# Reading a nanobody's interface with an acyl carrier protein

The starting design was a 125-residue nanobody modelled against an acyl carrier protein from Chloroflexota. Its residues are numbered sequentially along the chain, not by an antibody convention.

Target sequence: METIEKLQKILQDVFDDETLVIDEHTSAEDIAEWDSFSHIHLCAAVEKEFGIRMTTEQAIRVKSIQDFLRIIEENHSGTL

Starting nanobody: DVQLVESGGGLVQPGGSLRLSCAASGRTVSDYSTGWFRQAPGKEREFVVAISRSGRTFDAVSLEGRFTISRDNAKNTVYLQINSLRPEDTAVYYCASQRVPGFRGSGFIDDLFYWGQGTLVTVSS

Here is the predicted structure of the unmutated complex.
């Protein structure tokens, strides 16, 4: 399963909306239920799914799905 | 002015339970998400649990469901029930209310919320 497909499933589960479709530019402005608390919860779900760790400050700097993708790729790109 | 006043902290034995209160003024608690954070000595403030405007709850995965949030709209108050208390739960517990609906990215957690002054929970034998 592609990374963005996994992220879409996470967002669908967090926001309880199985019809939710995302792309790299999807942000909180696009999803009414995405607020500061659900963002923290979303970041924790991403950490668990992808086996990564983020400080709280790193987590709240994420603005869009593209930022999640970049963080995930950086954790997997040790092969350069 | 938005003000959040926590109460209910104190000294408790391991295995015990405690209920914290967060009385809000200057806004209606059902109009904004409200949550709890905690900060142990020498550690960063960490998320505990929150309740959304619609009543959905979100908790930190690592807390094993021992923390339950509820809201009493008539009293404009949010509660945190802490069960099966452990020494590692010793911390100052802060109530937080989201400054605005929705989320805008920020570099600092303090900018996202209105904060109470905190209430100390100490768990010891």
């Amino acid at each position: 399963m592609e990374t963005i497909e996994k992220l879409q499933k996470i967002l669908q589960d967090v926001f309880d909306d199985e019809t939710l479709v995302i792309d790299e530019h999807t942000s909180a402005e696009d999803i009414a239920e995405w607020d500061s608390f659900s963002h923290i919860h979303l970041c924790a779900a991403v950490e668990k799914e992808f086996g990564i760790r983020m400080t709280t400050e790193q987590a709240i700097r994420v603005k869009s799905i593209q930022d999640f993708l970049r963080i995930i790729e950086e954790n997997h790109s040790g092969t350069l | 002015d938005v003000q959040l006043v926590e109460s209910g902290g104190g000294l408790v034995q391991p295995g015990g339970s405690l209920r914290l209160s967060c009385a809000a003024s200057g806004r209606t608690v059902s109009d904004y998400s409200t949550g709890w954070f905690r900060q142990a000595p020498g550690k960063e403030r960490e998320f505990v649990v929150a309740i959304s405007r619609s009543g959905r709850t979100f908790d930190a995965v690592s807390l094993e469901g021992r923390f339950t949030i509820s809201r009493d709209n008539a009293k404009n108050t949010v509660y945190l029930q802490i069960n099966s208390l452990r020494p590692e739960d010793t911390a100052v517990y802060y109530c937080a209310s989201q400054r605005v609906p929705g989320f805008r990215g920020s570099g600092f957690i303090d900018d996202l919320f209105y904060w109470g002054q905190g209430t100390l929970v100490t768990v010891s034998s």

The nanobody sat over the target helix running from Ser36 through His41. Its framework residues Phe37 and Phe47, together with Phe113 of CDR3, lay against the target's Phe37 and Ile40, while Ser33 of CDR1 hydrogen-bonded to target Asp35. Further along CDR3, Phe103 nestled among target Ala28, Trp34, Asp35, Ser36, His39 and Ile60.

All structures and binding changes described here were computed, and none was measured in the laboratory. Each candidate was made from, and compared with, the best design up to that point, called the template.

## 1. F58L

The F58L substitution left predicted binding essentially unchanged. In CDR2, Phe58 had rested against target Ser38 and His41, and leucine reached the same residues, although binder Leu112 lost touch with target Ser36. A smaller, nonaromatic side chain apparently served about as well in this setting. The starting design remained the template.

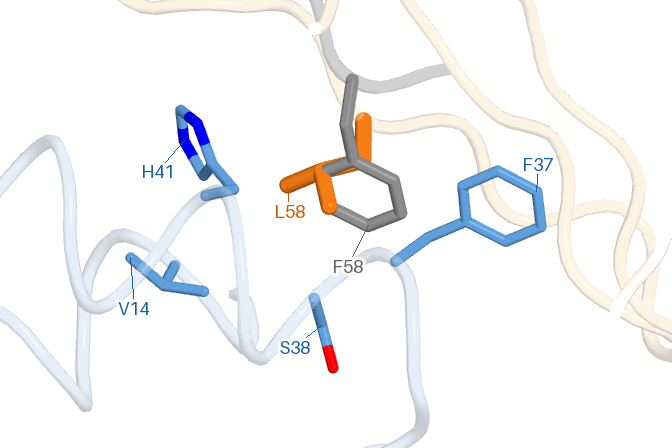
F58L beside target Val14, Phe37, Ser38 and His41, with the old side chain gray, the new one orange and the target's residues blue. Throughout, dashed lines are the polar contacts of just the one model drawn; a bond that most other predictions lack is treated as absent in the text.

## 2. T34M/F113Y

With T34M/F113Y, predicted binding improved. Binder position 34 only grazed target Phe37, whether threonine or methionine. Tyr113 kept the ring against target Ser36 and Phe37, gave up Ile40, and gained a hydrogen bond to the Ser36 backbone. Binder Phe58 meanwhile exchanged target Ser38 for Ile40.

Tyrosine can add a polar anchor while preserving an aromatic surface, which makes it the more obvious explanation, but the substitutions were not tested separately. Both entered the template.

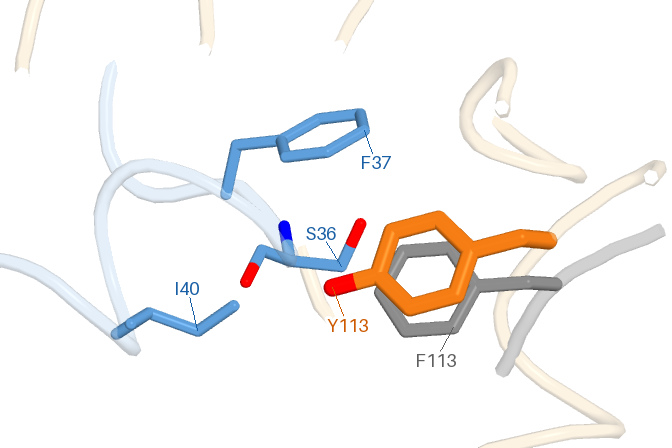
F113Y with target Ser36, Phe37 and Ile40.

## 3. S33F/S106D

Predicted binding fell sharply for S33F/S106D, and the complex could not be modelled reliably. Binder Ser33 had hydrogen-bonded to target Asp35 and lain against target Phe37, while Ser106 had only brushed target Ile60. Phenylalanine removes the hydroxyl and needs far more room, and aspartate could bring a charge near a hydrophobic side chain. Either might have been responsible, and neither was kept.

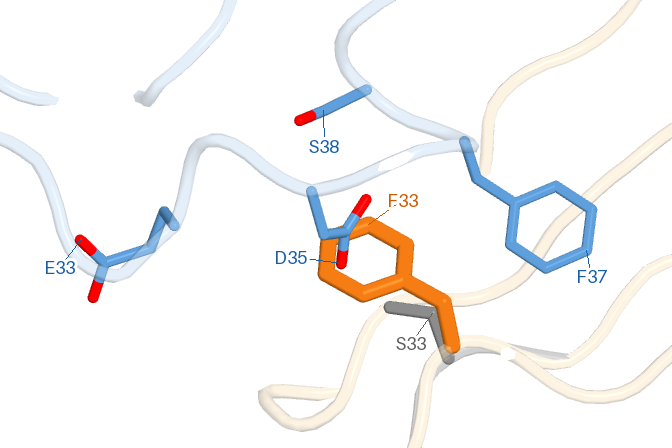
S33F laid onto the template's pose, with target Glu33, Asp35, Phe37 and Ser38.

## 4. G105D

G105D greatly reduced predicted binding. Gly105 in CDR3 had made only glancing contact with target Ile60, whereas the aspartate lay against target Lys63 and formed a salt bridge with it. Binder Phe58 moved from target Ile40 back to Ser38.

These contacts did not explain so large a loss. Glycine may have allowed a backbone shape that aspartate disfavors, and an exposed salt bridge often contributes little because both partners are already well solvated. Gly105 stayed.

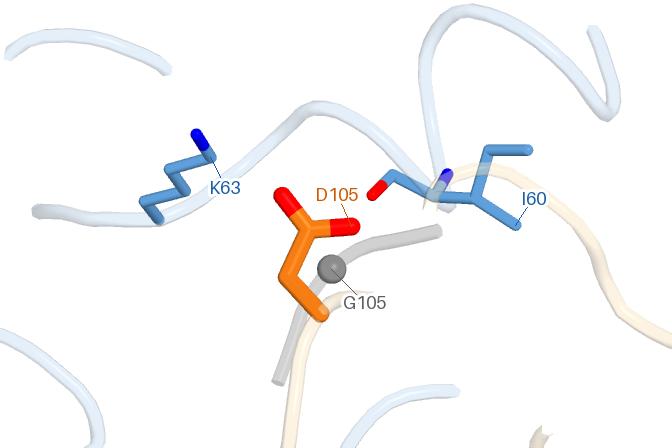
G105D with target Ile60 and Lys63.

## 5. M34T/F108Y

For M34T/F108Y, predicted binding was much reduced, and no dependable pose emerged. Binder Met34 had been at the fringe of target Phe37, and Phe108 at the fringe of target Ile60. Because the starting design had accommodated Thr34, suspicion fell on the added hydroxyl at position 108, which could be costly if buried without a partner. That substitution was never isolated, however, and the pair was discarded.

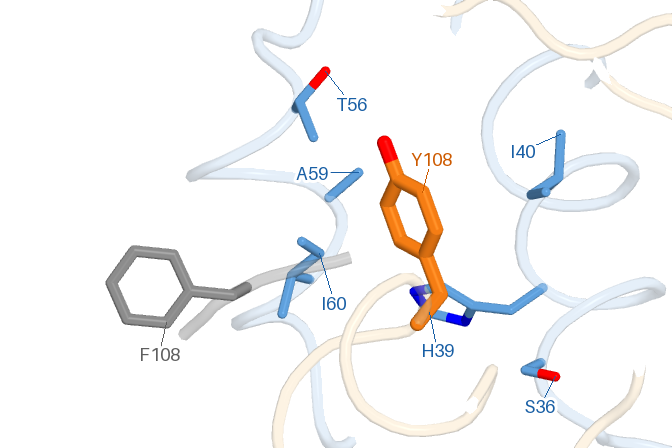
F108Y superimposed on the template's pose, with target Ser36, His39, Ile40, Thr56, Ala59 and Ile60.

## 6. A50I/F103N

The A50I/F103N candidate showed a large reduction in predicted binding and could not be placed with confidence. Binder Ala50 had sat directly against target Phe37, where a branched isoleucine might not fit. Phe103 had covered target Ala28, Trp34, Asp35, Ser36 and His39, with a main-chain hydrogen bond to Trp34, and asparagine offers much less surface. The effects could not be separated, and the template stood.

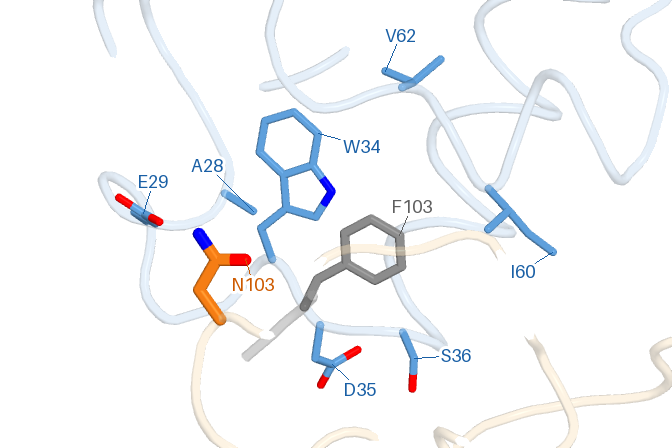
F103N laid onto the template's pose, with target Ala28, Glu29, Trp34, Asp35, Ser36, Ile60 and Val62.

## 7. F103L/G107P

F103L/G107P also reduced predicted binding severely, leaving the binder's position uncertain. Leucine would preserve the hydrophobic character of Phe103, though not its flat face against the target surface around Trp34. Binder Gly107 had scarcely met target Ile60, but proline restricts the backbone and removes its amide hydrogen, so it may have distorted CDR3. The loss could not be assigned to either substitution, and both were dropped.

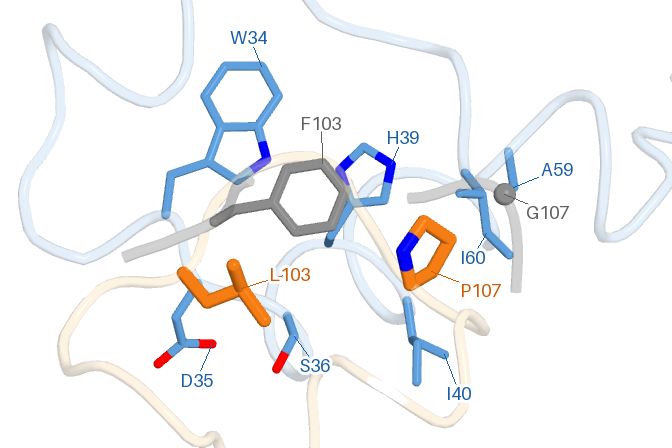
F103L/G107P overlaid on the template's pose, with target Trp34, Asp35, Ser36, His39, Ile40, Ala59 and Ile60.

## 8. Y113T

Y113T alone was enough to reduce predicted binding drastically, with no trustworthy pose remaining. Binder Tyr113 had lain against target Ser36 and Phe37 while hydrogen-bonding to the Ser36 backbone. Threonine also carries a hydroxyl, but on a much shorter side chain. Since phenylalanine had supported a pose here without any hydroxyl, the ring's size and reach were probably the main requirement. Tyr113 was retained.

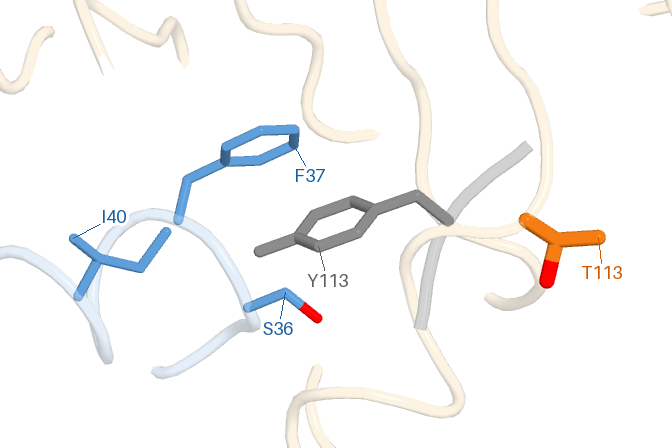
Y113T with target Ser36, Phe37 and Ile40.

## 9. Q98A/G107T

Predicted binding improved with Q98A/G107T. Binder Gln98 had contacted target Asp35 and Phe37, and alanine kept only the Phe37 contact. Position 107 remained in marginal contact with target Ile60.

No new interaction accounted for the gain. Alanine may have eased crowding or avoided burying a polar amide, or threonine may have steadied the loop. The two were carried forward together as the new template.

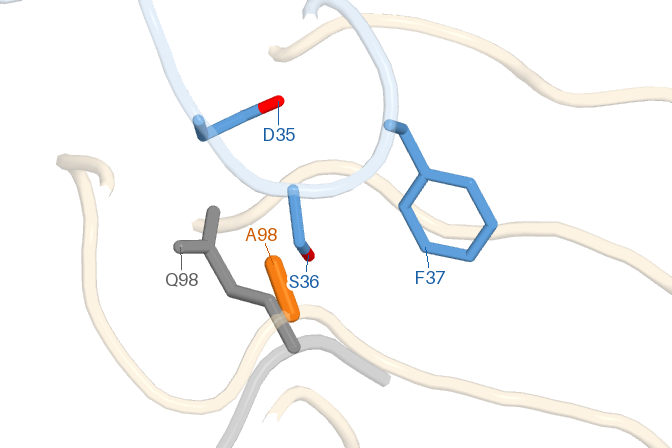
Q98A with target Asp35, Ser36 and Phe37.

## 10. I109L

The I109L substitution reduced predicted binding. Binder Ile109 had lightly touched target Thr56 and Ile60, and leucine brushed only Ile60. Elsewhere, binder Arg53 lost a salt bridge to target Glu33, and Phe58 lost contact with target Ile40. The two side chains differ only in branching, so a change in local shape may have shifted how the binder sat. Ile109 stayed in the template.

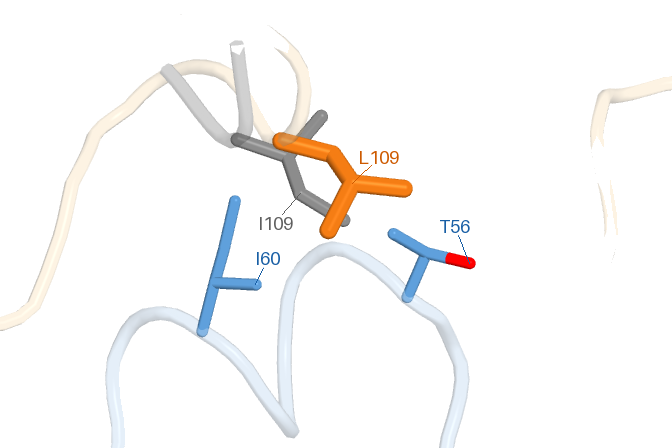
I109L with target Thr56 and Ile60.

## 11. G35L

With G35L, predicted binding dropped steeply and the model settled on no reliable arrangement. Binder Gly35 had only just reached target Phe37, but it lay amid the residues that received that ring. Having no side chain, glycine probably left space that the target or neighboring binder residues needed. The substitution was rejected.

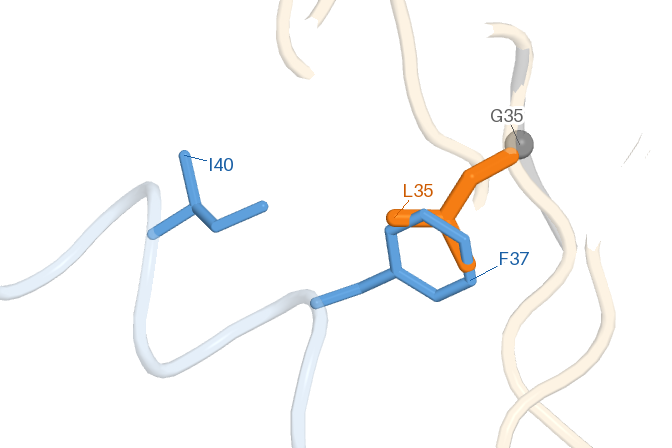
G35L placed on the template's pose, with target Phe37 and Ile40.

## 12. S33A

Predicted binding was reduced by S33A. Alanine still lay against target Asp35 and Phe37, but it could not make the serine's hydrogen bond to Asp35. The salt bridge from binder Arg53 to target Glu33 also disappeared. Because only a hydroxyl had been removed, the result suggested that position 33 benefits from a small donor facing the carboxylate. Ser33 was kept.

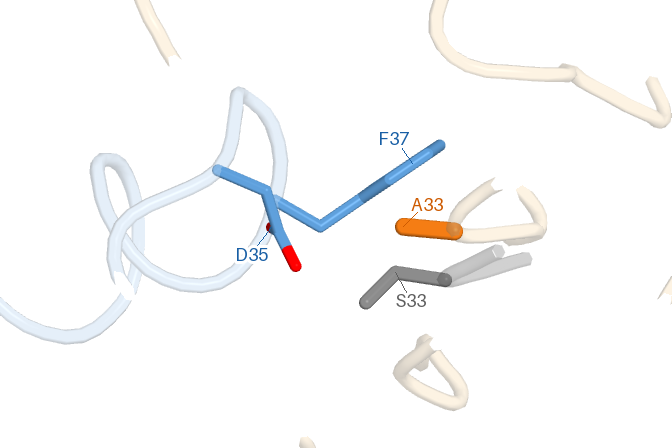
S33A with target Asp35 and Phe37.

## 13. V100G

V100G improved predicted binding. Neither valine nor glycine did more than skim target Asp35, and the changes appeared nearby. Binder Gly102 gained main-chain hydrogen bonds with target Ala32 and Trp34, and Ala98 came against Asp35. Binder Arg56 lost its contacts with target Asp13 and Asp16.

Glycine probably freed CDR3 to lie closer along the target's loop, allowing backbone to pair with backbone. This candidate became the template.

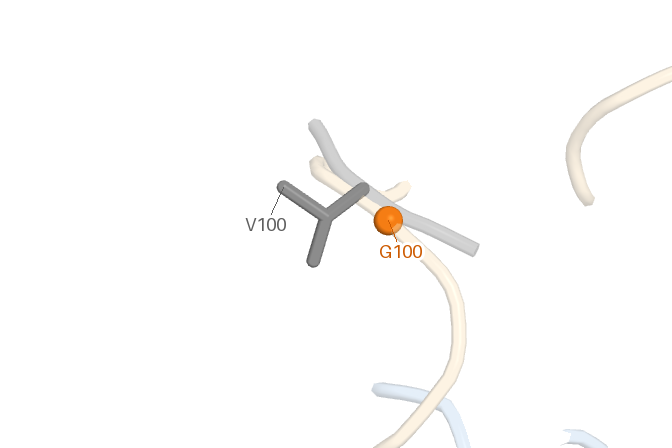
V100G, with no target residue close enough to be drawn.

## 14. F103R/L112Q

Predicted binding was about the same with F103R/L112Q. Binder Phe103 had by then made extensive contacts, including main-chain hydrogen bonds with target Ala28, Glu29 and Trp34, whereas arginine merely grazed Trp34 and Ser36. Gln112 preserved the leucine's backbone hydrogen bond to target Ser36 but lost its contact with Ile60. The binder's Arg104 salt bridge to target Glu29 and its Ser106 main-chain bond to target Ile60 also vanished.

In return, binder Arg56 regained target Asp13 and Asp16, and Phe58 reached target Ala44. These CDR2 gains may have compensated, though the contacts did not fully explain the result. Phe103 was evidently not indispensable in the model, but the template was left as it was.

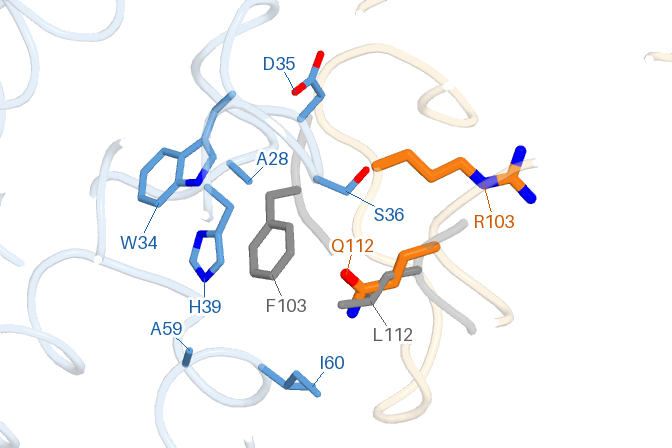
F103R/L112Q with target Ala28, Trp34, Asp35, Ser36, His39, Ala59 and Ile60.

## 15. V29F

V29F made no appreciable difference to predicted binding. This CDR1 position had no consistent contact with the target as either valine or phenylalanine, so the extra hydrophobic surface found no partner there. Binder Arg56 again picked up target Asp13 and Asp16, without evident benefit. The substitution was not carried forward.

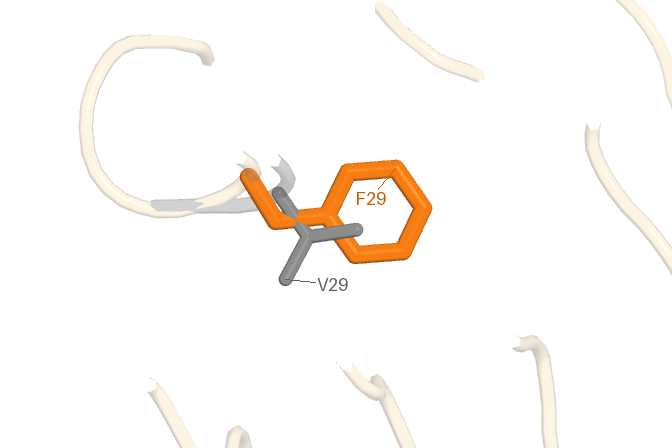
V29F, which had no target residue near enough to show.

## 16. A50P/Y113S

For A50P/Y113S, the reduction in predicted binding was large, and the pose became unreliable. Binder Ala50 and Tyr113 had both contacted target Phe37. Serine removed the ring and presumably could not reach the target's Ser36 backbone, which fitted the earlier result with threonine. Proline might also have disturbed the strand at position 50, but its share was unknown. Neither was adopted.

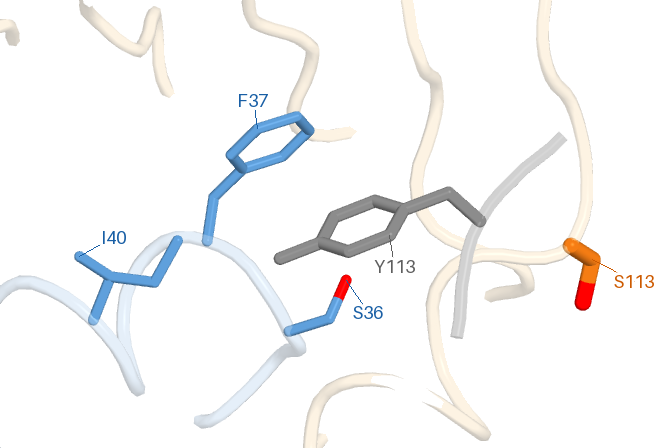
Y113S laid onto the template's pose, with target Ser36, Phe37 and Ile40.

## 17. A98Y

A98Y caused a marked reduction in predicted binding, and no convincing complex was obtained. Binder Ala98 had fitted against target Asp35 and Phe37. The site had accepted both alanine and flexible glutamine, so the rigid bulk of tyrosine probably exceeded the available space. Ala98 remained.

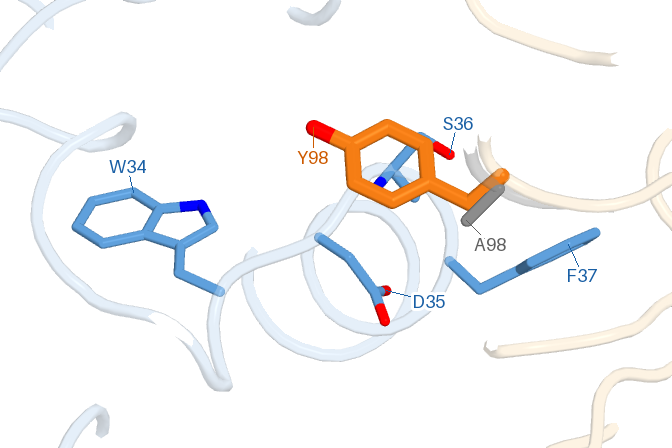
A98Y superimposed on the template's pose, with target Trp34, Asp35, Ser36 and Phe37.

## 18. F58L/I109V

Predicted binding was strongly reduced by F58L/I109V. Binder Phe58 had covered target Ile40 and His41, but leucine reached only His41. Val109 made firmer contact with target Ile60 than isoleucine had, while binder Arg104 lost its salt bridge to target Glu29.

F58L had been neutral in the starting design, where Phe58 did not cover Ile40. The ring may have mattered more in this template, or valine may have displaced CDR3. The pair could not distinguish these explanations and was not kept.

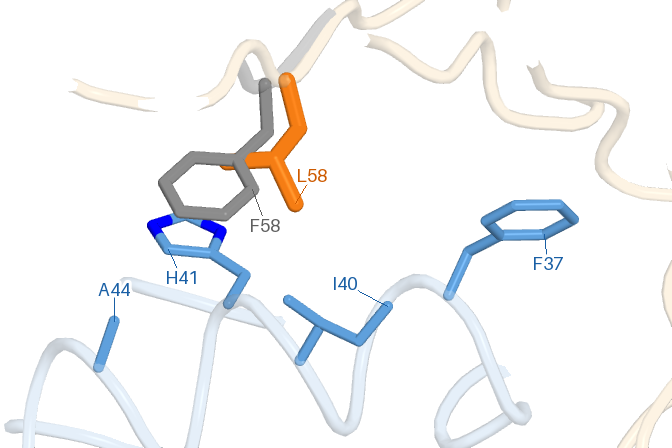
F58L with target Phe37, Ile40, His41 and Ala44.

## The resulting design

The best design was candidate 13, which carried T34M/Q98A/V100G/G107T/F113Y. Its predicted binding was greatly improved over the start, although confidence in the modelled interface was only moderate.

Final nanobody: DVQLVESGGGLVQPGGSLRLSCAASGRTVSDYSMGWFRQAPGKEREFVVAISRSGRTFDAVSLEGRFTISRDNAKNTVYLQINSLRPEDTAVYYCASARGPGFRGSTFIDDLYYWGQGTLVTVSS

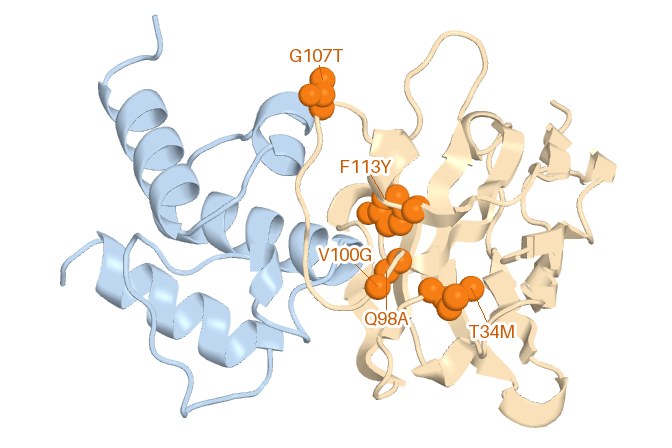
The whole final complex, with the target pale blue, the binder pale orange and side chains that differ from the start as orange spheres.

## What this target wants from a binder

The predictions favored a close-fitting hydrophobic surface around target Phe37 and Ile40. Binder Phe37, Phe47 and Phe58 supplied aromatic walls, while small residues, Gly35, Ala50 and Ala98, appeared to leave the necessary room. Position 113 called for a ring, with the best design using tyrosine to reach the target's Ser36 backbone. Position 33 was best served by a small hydrogen-bond donor facing target Asp35.

They also favored a CDR3 able to pair its backbone with the target loop at Ala32 and Trp34, helped by glycine at binder position 100. Gly105 and Ile109 were worth preserving despite their sparse contacts. Phe103 provided broad coverage and Arg104 paired with target Glu29, although one candidate lost those interactions at no clear predicted cost.

The changes to avoid, according to the predictions, were bulk at binder positions 35 and 98, a short side chain at 113, loss of the hydroxyl at 33, and aspartate at 105, even with its salt bridge. Fit around target Phe37 and the shape of CDR3 appeared to be better guides than simply adding contacts.